The target is a twin-arginine translocation signal domain-containing protein from Faecalibacterium.

Target sequence: MKHTPPRKISRRTFLKTGAVAAAVMACAGTLSACWVQPDGNSDIVVTEKIKTIEGVKYTMSVDIITGINFNLNAEAGEGVAAPIFDENKFSVSFYSDKKKGYYIQDAKADSFTFNKENGSCWGRISSSTVENAAGIGFVDSDFTTNDRVEVKYQLAPGKNIIWKIRLESTATTTVR

Starting nanobody, numbered sequentially along the chain: EVQLVESGGGLVQAGGSLRLSCVASGITISNNPMAWYRQPPGNERDWVATIFGDSTSYADSVKGRFTVSRDNAKNTLYLQMNSLEPEDTATYYCWDFGNRIWGQGTLVTVSS

Co-folded model of the target and the binder:
């Protein structure tokens, strides 16, 4: 246990970190238990559509057809456990590059499905939810491919992973 | 030559049932979210149901009446519609989230 941190380092009575090794054995393939990152309230930001994290290849796809839709596809490598996501720890934001602000921020998905076999998920926020939050007409808005969907998952209190994924299409009713 | 083709629409009396099919060709639907959308006359297309793996989700207006399912061996998505109401009148489309394609649609008309 050398450098393992219960964290009693005094940068603030910051807990000195004597390590507890026990979490390592239970952590394979889970985002919340084995993820090594700075202590405190820093978020992990992923801007790549495809990112491998702790042996799981994640693909985050988004669109805005009749609402905000996201698909987090998870492919665990050999010997790596499929991730487990809690639906209630997801939130979704939709950011306007033109306005430099959010149409909707930290919203809960209206609908959600979870593939327990591999840990993949799909979620949706209806266009009416976005319209009510932003005061806009969804299909009449001038969205661009510089706009982005942010899908946030709470790993622990004050600690999140956020996929920030730019739109590949601005189609709101059909894909061209 | 990637296609989704819906079928099974028609005229039905309120309270009746229909089963829609969406046959995929040129793609494999088994690992993507698949959805049904519908477009009522004069209105926007709207979401009905999604299936992903064994998990399903439904719009509130159809819960308990509609069931989405998938037959991977036939590369086919289904929508079983029971207790149909006049407000279910629409053109129904299937959607493959992974390949980002629509079918041509199949018209369902529910008469009172």
């Amino acid at each position: 246990m050398k450098h393992t941190p219960p964290r009693k380092i005094s940068r603030r009575t910051f807990l000195k970190t004597g390590a507890v090794a026990a979490a390592v054995m239970a952590c394979a393939g889970t985002l919340s238990a084995c993820w090594v990152q700075p202590d405190g309230n820093s978020d992990i930001v992923v801007t790549e559509k495809i990112k491998t994290i702790e042996g799981v290849k994640y693909t985050m796809s988004v669109d805005i057809i009749t609402g905000i839709n996201f698909n987090l596809n998870a492919e665990a490598g050999e010997g790596v456990a499929a991730p487990i996501f809690d639906e209630n720890k997801f939130s979704v934001s939709f950011y306007s590059d033109k306005k430099k602000g959010y149409y909707i921020q930290d919203a809960k998905a209206d609908s959600f499905t979870f593939n327990k076999e591999n840990g993949s998920c799909w979620g949706r926020i209806s266009s009416s939810t976005v319209e009510n939050a932003a005061g806009i007409g969804f299909v009449d808005s001038d969205f661009t491919t510089n706009d982005r969907v942010e899908v946030k998952y709470q790993l622990a209190p004050g600690k999140n992973i956020i996929w920030k994924i730019r739109l590949e299409s601005t189609a709101t009713t059909t894909v061209r | 030559e990637v296609q989704l083709v819906e079928s099974g629409g028609g005229l039905v009396q309120a309270g009746g049932s229909l089963r829609l099919s969406c046959v995929a060709s040129g793609i494999t639907i088994s690992n993507n979210p698949m959805a049904w959308y519908r477009q009522p006359p004069g209105n926007e297309r709207d979401w009905v149901a999604t299936i992903f793996g064994d998990s399903t989700s439904y719009a509130d207006s159809v819960k308990g009446r509609f069931t989405v399912s998938r037959d991977n061996a036939k590369n086919t998505l289904y929508l079983q519609m029971n207790s149909l109401e006049p407000e279910d009148t629409a053109t129904y489309y299937c959607w493959d989230f992974g390949n980002r394609i629509w079918g041509q649609g199949t018209l369902v008309t529910v008469s009172s």

Every structure and binding outcome described here is a computational prediction rather than a measurement.

## Round 1

Q: The binder's Ser57, in CDR2, grazes the target's Ser111, Phe112 and Thr113, and its Trp95, in CDR3, rests on the target's Ile65. What does Ser57Leu/Trp95Ile do?

A: The predicted effect is strongly negative, and the starting design remains the parent sequence. The model finds no reliable binding arrangement. Leucine may crowd the target's strand, or isoleucine may cover Ile65 less well than a broad ring, but the two effects cannot be separated.

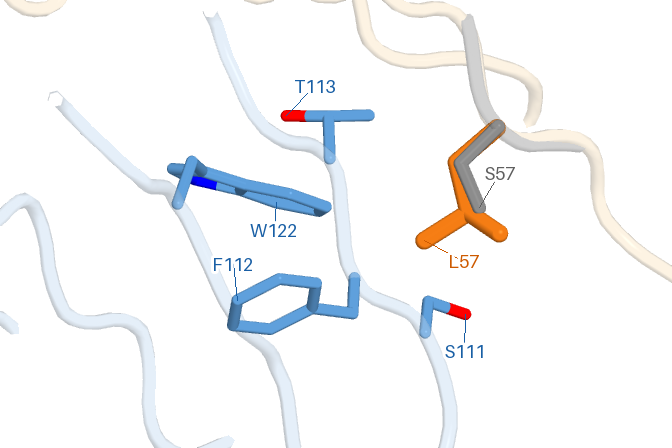
Ser57Leu overlaid on the parent's pose near target Ser111, Thr113 and Trp122, with the old side chain gray, the new one orange and target residues blue. The close-ups each come from a single predicted structure, whose polar contacts are dashed; the description keeps to bonds found in a majority of the models.

## Round 2

Q: The binder's Arg100, in CDR3, hydrogen-bonds to the backbone of target Val62. How does Arg100Asn fare?

A: The variant is far less likely to bind, by the model, and is dropped. It cannot be placed with confidence. Asparagine can donate hydrogen bonds too, but probably lacks the reach and positive charge that suit this site.

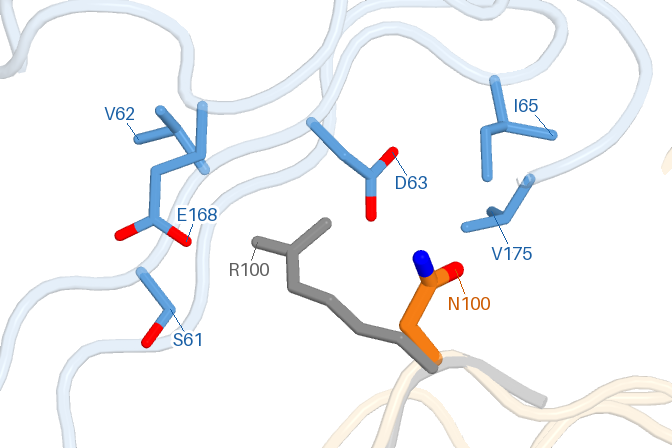
Arg100Asn overlaid on the parent's pose near target Val62, Asp63 and Glu168.

## Round 3

Q: Binder Ser57 makes only glancing contact with target residues Ser111 to Thr113. What follows from Ser57Val?

A: This design is expected to be a stronger binder and becomes the parent sequence. Val57 nestles against the target's Ser111, Thr113 and Trp122, although binder Ser55 loses its packing against Thr113. A compact, branched side chain plausibly fills a small gap beside the tryptophan ring.

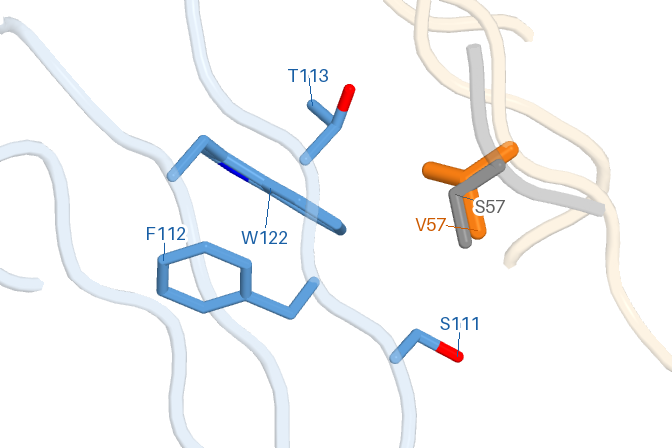
Ser57Val beside target Ser111, Thr113 and Trp122.

## Round 4

Q: The binder's Thr50, in CDR2, lies against target Trp122. What is the effect of Thr50Lys?

A: The predicted effect is strongly negative, so the parent sequence stays. No credible complex emerges. Lysine is probably too long for this spot, and it may bring a partly buried positive charge close to the target's Arg124.

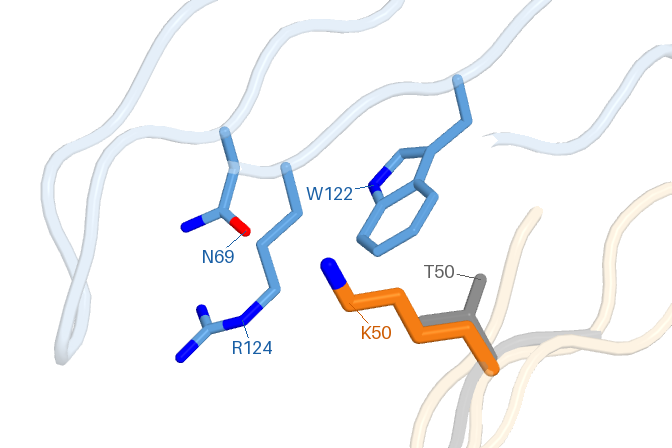
Thr50Lys overlaid on the parent's pose near target Asn69, Trp122 and Arg124.

## Round 5

Q: In the current parent sequence, binder Arg100 forms a salt bridge with target Glu168. What happens with Arg100His?

A: A weaker binder is expected, and the mutation is not kept. His100 touches the target's Glu168, Thr170 and Ala171 and hydrogen-bonds to Thr170, but the salt bridge is gone. Elsewhere, binder Phe52 loses its contact with target Trp122, and binder Val57 its contact with target Ser111. A shorter, mostly neutral side chain seems unable to replace the charge pairing.

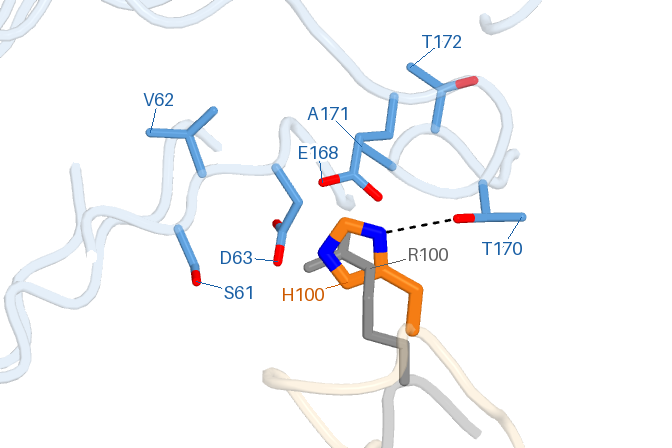
Arg100His near target Glu168, Thr170 and Ala171.

## Round 6

Q: The binder's Asn31, in CDR1, brushes target Asn115, while its Trp95 sits on target Ile65. How does Asn31Lys/Trp95Tyr compare?

A: The pair is more likely to bind, by the model, and both mutations enter the parent sequence. Lys31 has no lasting contact with the target, and Tyr95 still sits on Ile65. Binder Tyr37 gains contact with target Thr66, and binder Phe97 with target Ser61 and Val62. The smaller ring may let its neighbours settle closer, though neither mutation is tested alone.

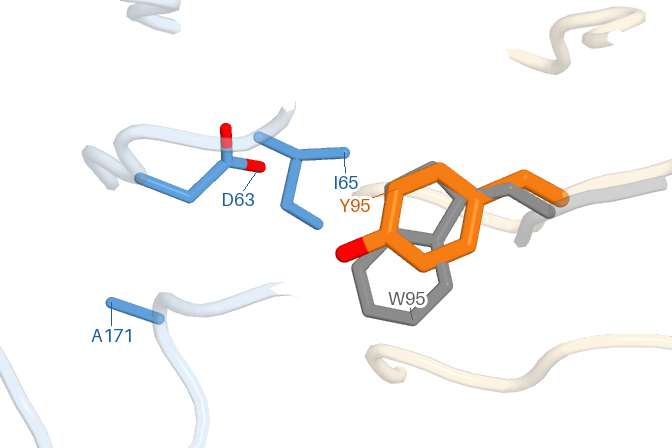
Trp95Tyr beside target Asp63, Ile65 and Ala171.

## Round 7

Q: Binder Pro33, in CDR1, contacts target Asn71 and Trp122, and binder Phe52 contacts target Asn115 and Ser120 to Trp122. In CDR3, Phe97 spans the target's Ser61 to Asp63, Asn69 to Asn71 and Trp122. What does Pro33Leu/Phe52Tyr/Phe97Asp do?

A: The model expects a much weaker binder, and the parent sequence is unchanged. The complex has no dependable pose. Aspartate at 97 is a plausible culprit, since it removes a broad packing surface and puts negative charge near target Asp63. The added bulk at 33 and 52 could also contribute.

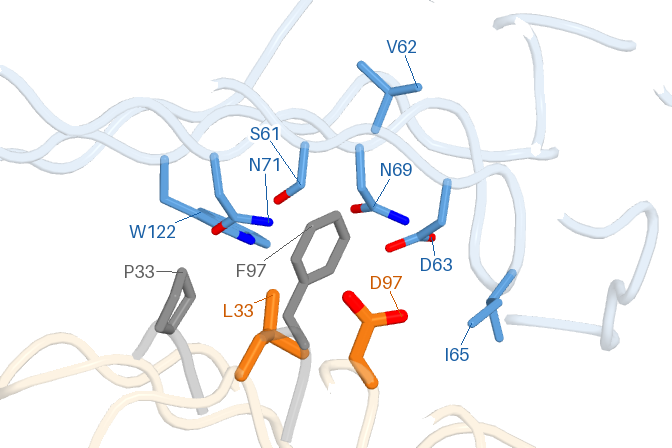
Phe97Asp and Pro33Leu near target Asp63, Asn69, Asn71 and Trp122.

## Round 8

Q: Binder Arg100 now forms salt bridges with target Asp63 and Glu168, hydrogen-bonds to Thr170 and the Val62 backbone, and lies along Thr170 and Ala171. It is also near the target's like-charged Lys49. What does Arg100His do in this setting?

A: The predicted effect is negative, and arginine stays. His100 touches target Asp63 and Thr170 without salt bridges or hydrogen bonds, and binder Tyr37 loses contact with target Thr66. Pairing with the acidic residues apparently outweighs any repulsion from Lys49.

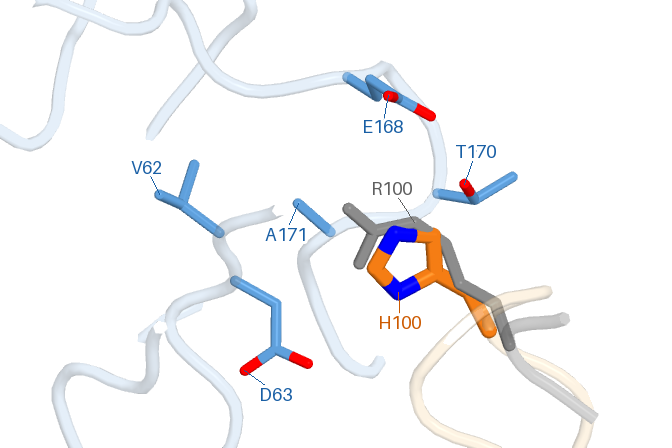
Arg100His near target Val62, Asp63, Glu168 and Thr170.

## Round 9

Q: The binder's Tyr58, in CDR2, has no consistent target contact. Its Phe97 covers the target's strands around Asp63 and Asn71, and its Arg100 pairs with target Asp63 and Glu168. How does Tyr58Ala/Phe97Asn/Arg100Glu fare?

A: By the model, this variant is far less likely to bind, and it is discarded. Its position on the target is unresolved. Glutamate would face acidic residues, and asparagine would give up the aromatic packing. Either could explain the result, and an indirect effect of Ala58 is also possible.

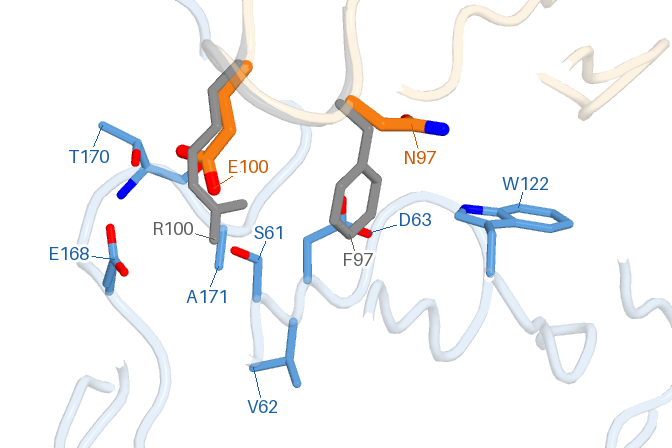
Phe97Asn and Arg100Glu overlaid on the parent's pose near target Asp63, Trp122 and Glu168.

## Round 10

Q: Binder Pro33 meets target Asn71 and Trp122, binder Phe52 meets target Asn115 and Ser120 to Trp122, and binder Val57 meets target Ser111, Thr113 and Trp122. What comes of Pro33Thr/Phe52Leu/Val57Ser?

A: The predicted effect is positive, and this becomes the parent sequence. Thr33 hydrogen-bonds to target Asn71 while staying against Trp122. Leu52 leaves Trp122 and extends its contacts to target Thr113 and Phe114, while Ser57 only skims the surface.

The backbone of binder Arg45 gains a hydrogen bond to target Thr66, and binder Ser55 regains target Thr113. Binder Tyr37 parts from Thr66, and binder Phe97 from target Ser61 and Val62. The new hydrogen bonds and leucine's fit may outweigh the lost packing, but no single mutation can take the credit.

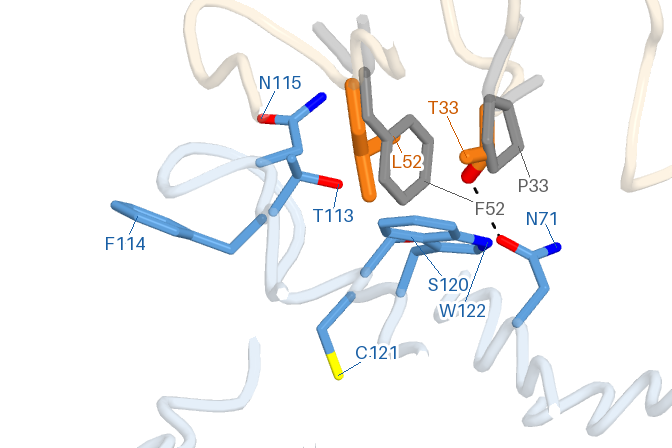
Phe52Leu and Pro33Thr near target Asn71, Thr113, Phe114 and Trp122.

## Round 11

Q: Binder Leu52 covers the target's Thr113 to Asn115, Ser120 and Cys121. Binder Ser55 touches target Thr113 and Phe114, hydrogen-bonding to the latter's backbone, and Arg100 engages target Val62, Asp63 and Glu168. What does Leu52His/Ser55Asp/Arg100Ser do?

A: The result is expected to be a much weaker binder and is not carried forward. His52 loses target Thr113 and Phe114. Asp55 keeps the backbone hydrogen bond but no longer packs against Phe114, and Ser100 makes no stable contact. Losing arginine fits the earlier rounds as a cause, though the thinner CDR2 packing may add to it.

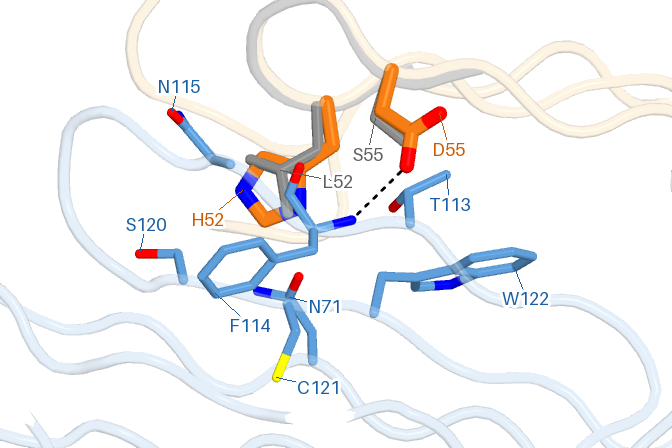
Leu52His and Ser55Asp near target Thr113, Phe114, Asn115 and Ser120.

## Round 12

Q: The binder's Ile101, in CDR3, makes no persistent contact with the target. What is the effect of Ile101Leu?

A: The predicted effect is essentially neutral, so Ile101 stays. Leu101 reaches target Thr174, but this loop contact at the edge of the interface probably buries too little surface to matter.

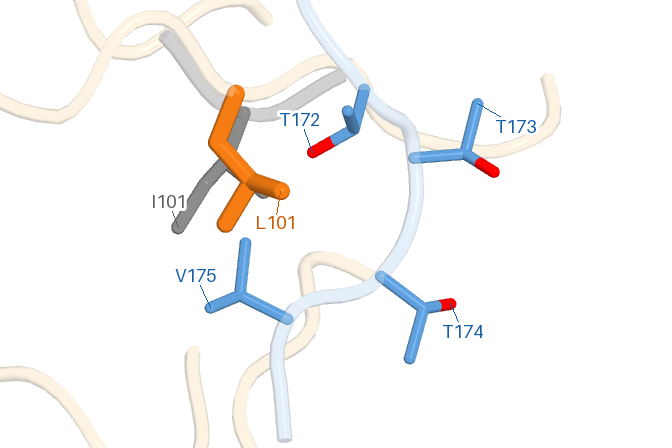
Ile101Leu near target Thr172 to Val175.

## Round 13

Q: Binder Thr33 hydrogen-bonds to target Asn71 and touches Trp122. Binder Ser55 holds the target's Phe114 backbone and touches Thr113, and binder Phe97 lies over target Asn69, Asn71 and Trp122. How does Thr33Ser/Ser55Ala/Phe97Val compare?

A: The variant is less likely to bind, by the model, and the parent sequence stands. Ser33 keeps the hydrogen bond to Asn71 but loses Trp122. Ala55, lacking a hydroxyl, loses the backbone hydrogen bond, and Val97 reaches only Asn71. Each smaller side chain gives something up, so the cost may be shared.

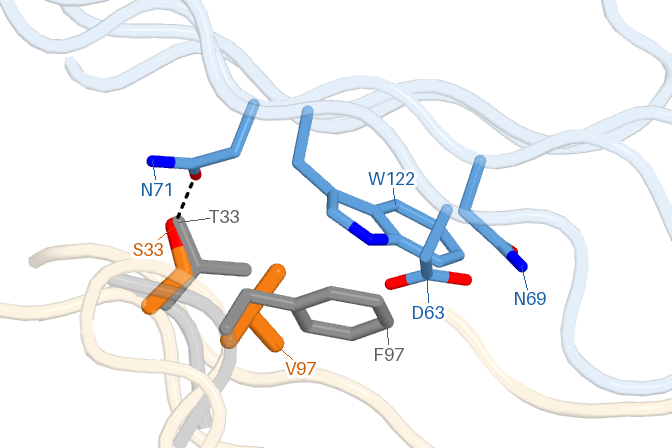
Phe97Val and Thr33Ser near target Asn69, Asn71 and Trp122.

## Round 14

Q: Binder Phe97 rests on target Asn69, Asn71 and Trp122, and its neighbour Gly98 only grazes Asn71. What follows from Phe97Tyr/Gly98Tyr?

A: The model finds it about as likely to bind as the parent sequence, which is retained. Tyr97 preserves the packing and adds hydrogen bonds to target Asn69 and Trp122, while Tyr98 reaches target Thr59 and Asn73. The contacts do not explain the lack of gain. Burying a hydroxyl or losing glycine's flexibility might offset them.

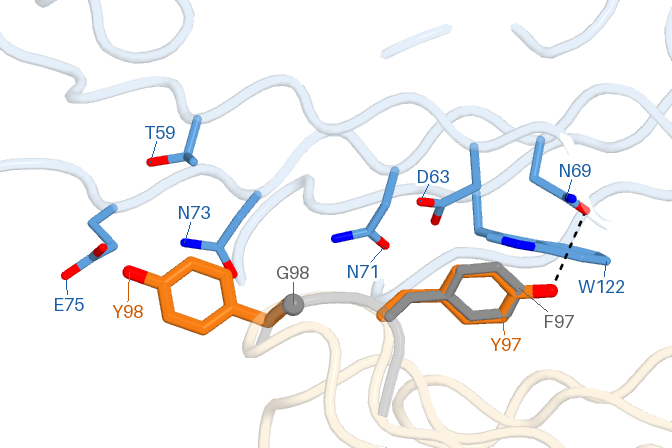
Phe97Tyr and Gly98Tyr near target Thr59, Asn69, Asn73 and Trp122.

## Round 15

Q: Binder Ser57 lightly touches the target's Ser111 to Thr113 and Trp122. What does Ser57Phe do?

A: The predicted effect is strongly negative, and serine stays. The model no longer settles on a trustworthy complex. Serine and valine both fit here, while phenylalanine and the leucine-containing variant of round 1 fare badly, which suggests room for only a small side chain.

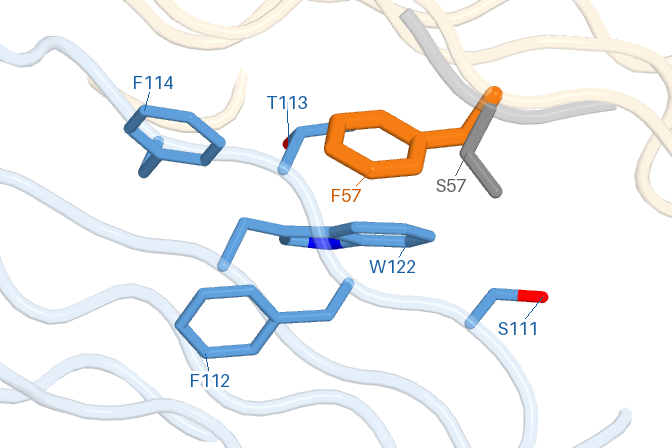
Ser57Phe overlaid on the parent's pose near target Ser111, Thr113 and Trp122.

## The final design

The best design comes from round 10 and differs from the start by Asn31Lys/Pro33Thr/Phe52Leu/Trp95Tyr. It is expected to be a much stronger binder than the starting nanobody, and its interface is predicted with confidence.

Final sequence: EVQLVESGGGLVQAGGSLRLSCVASGITISKNTMAWYRQPPGNERDWVATILGDSTSYADSVKGRFTVSRDNAKNTLYLQMNSLEPEDTATYYCYDFGNRIWGQGTLVTVSS

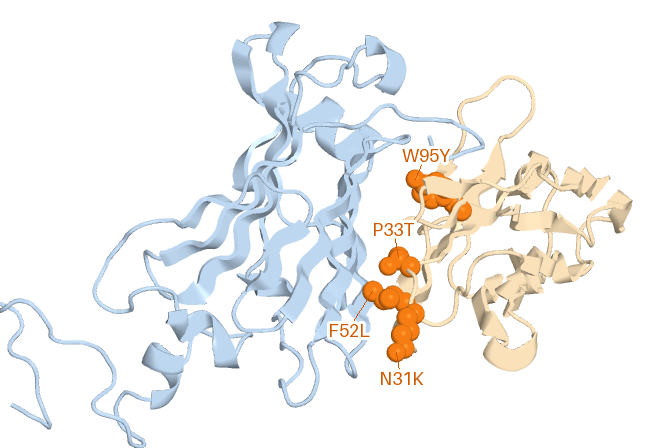
The whole final complex, with the target pale blue, the binder pale orange and the side chains that differ from the start as orange spheres.

## What this target wants

The predictions favor close packing around the target's Trp122, supplied by binder Thr33, Trp47, Thr50 and Phe97. Position 97 appears to need an aromatic ring, and threonine at 33 also offers a hydrogen bond to target Asn71. Along the target's Thr113 to Asn115, the favored design uses hydrophobic Leu52 and the hydroxyl of Ser55, with a small residue at 57. Binder Tyr37, Tyr95 and Trp102 surround target Ile65 with aromatic rings, and the Arg45 backbone bonds to target Thr66.

The clearest predicted preference is for arginine at binder position 100, long enough to reach the target's Val62 backbone and charged to pair with Asp63 and Glu168. The predictions argue against replacing it, and against lysine at 50, bulk at 57 and, less certainly, small or acidic residues at 97. Extra peripheral contacts from positions 98 and 101 bring no evident predicted gain.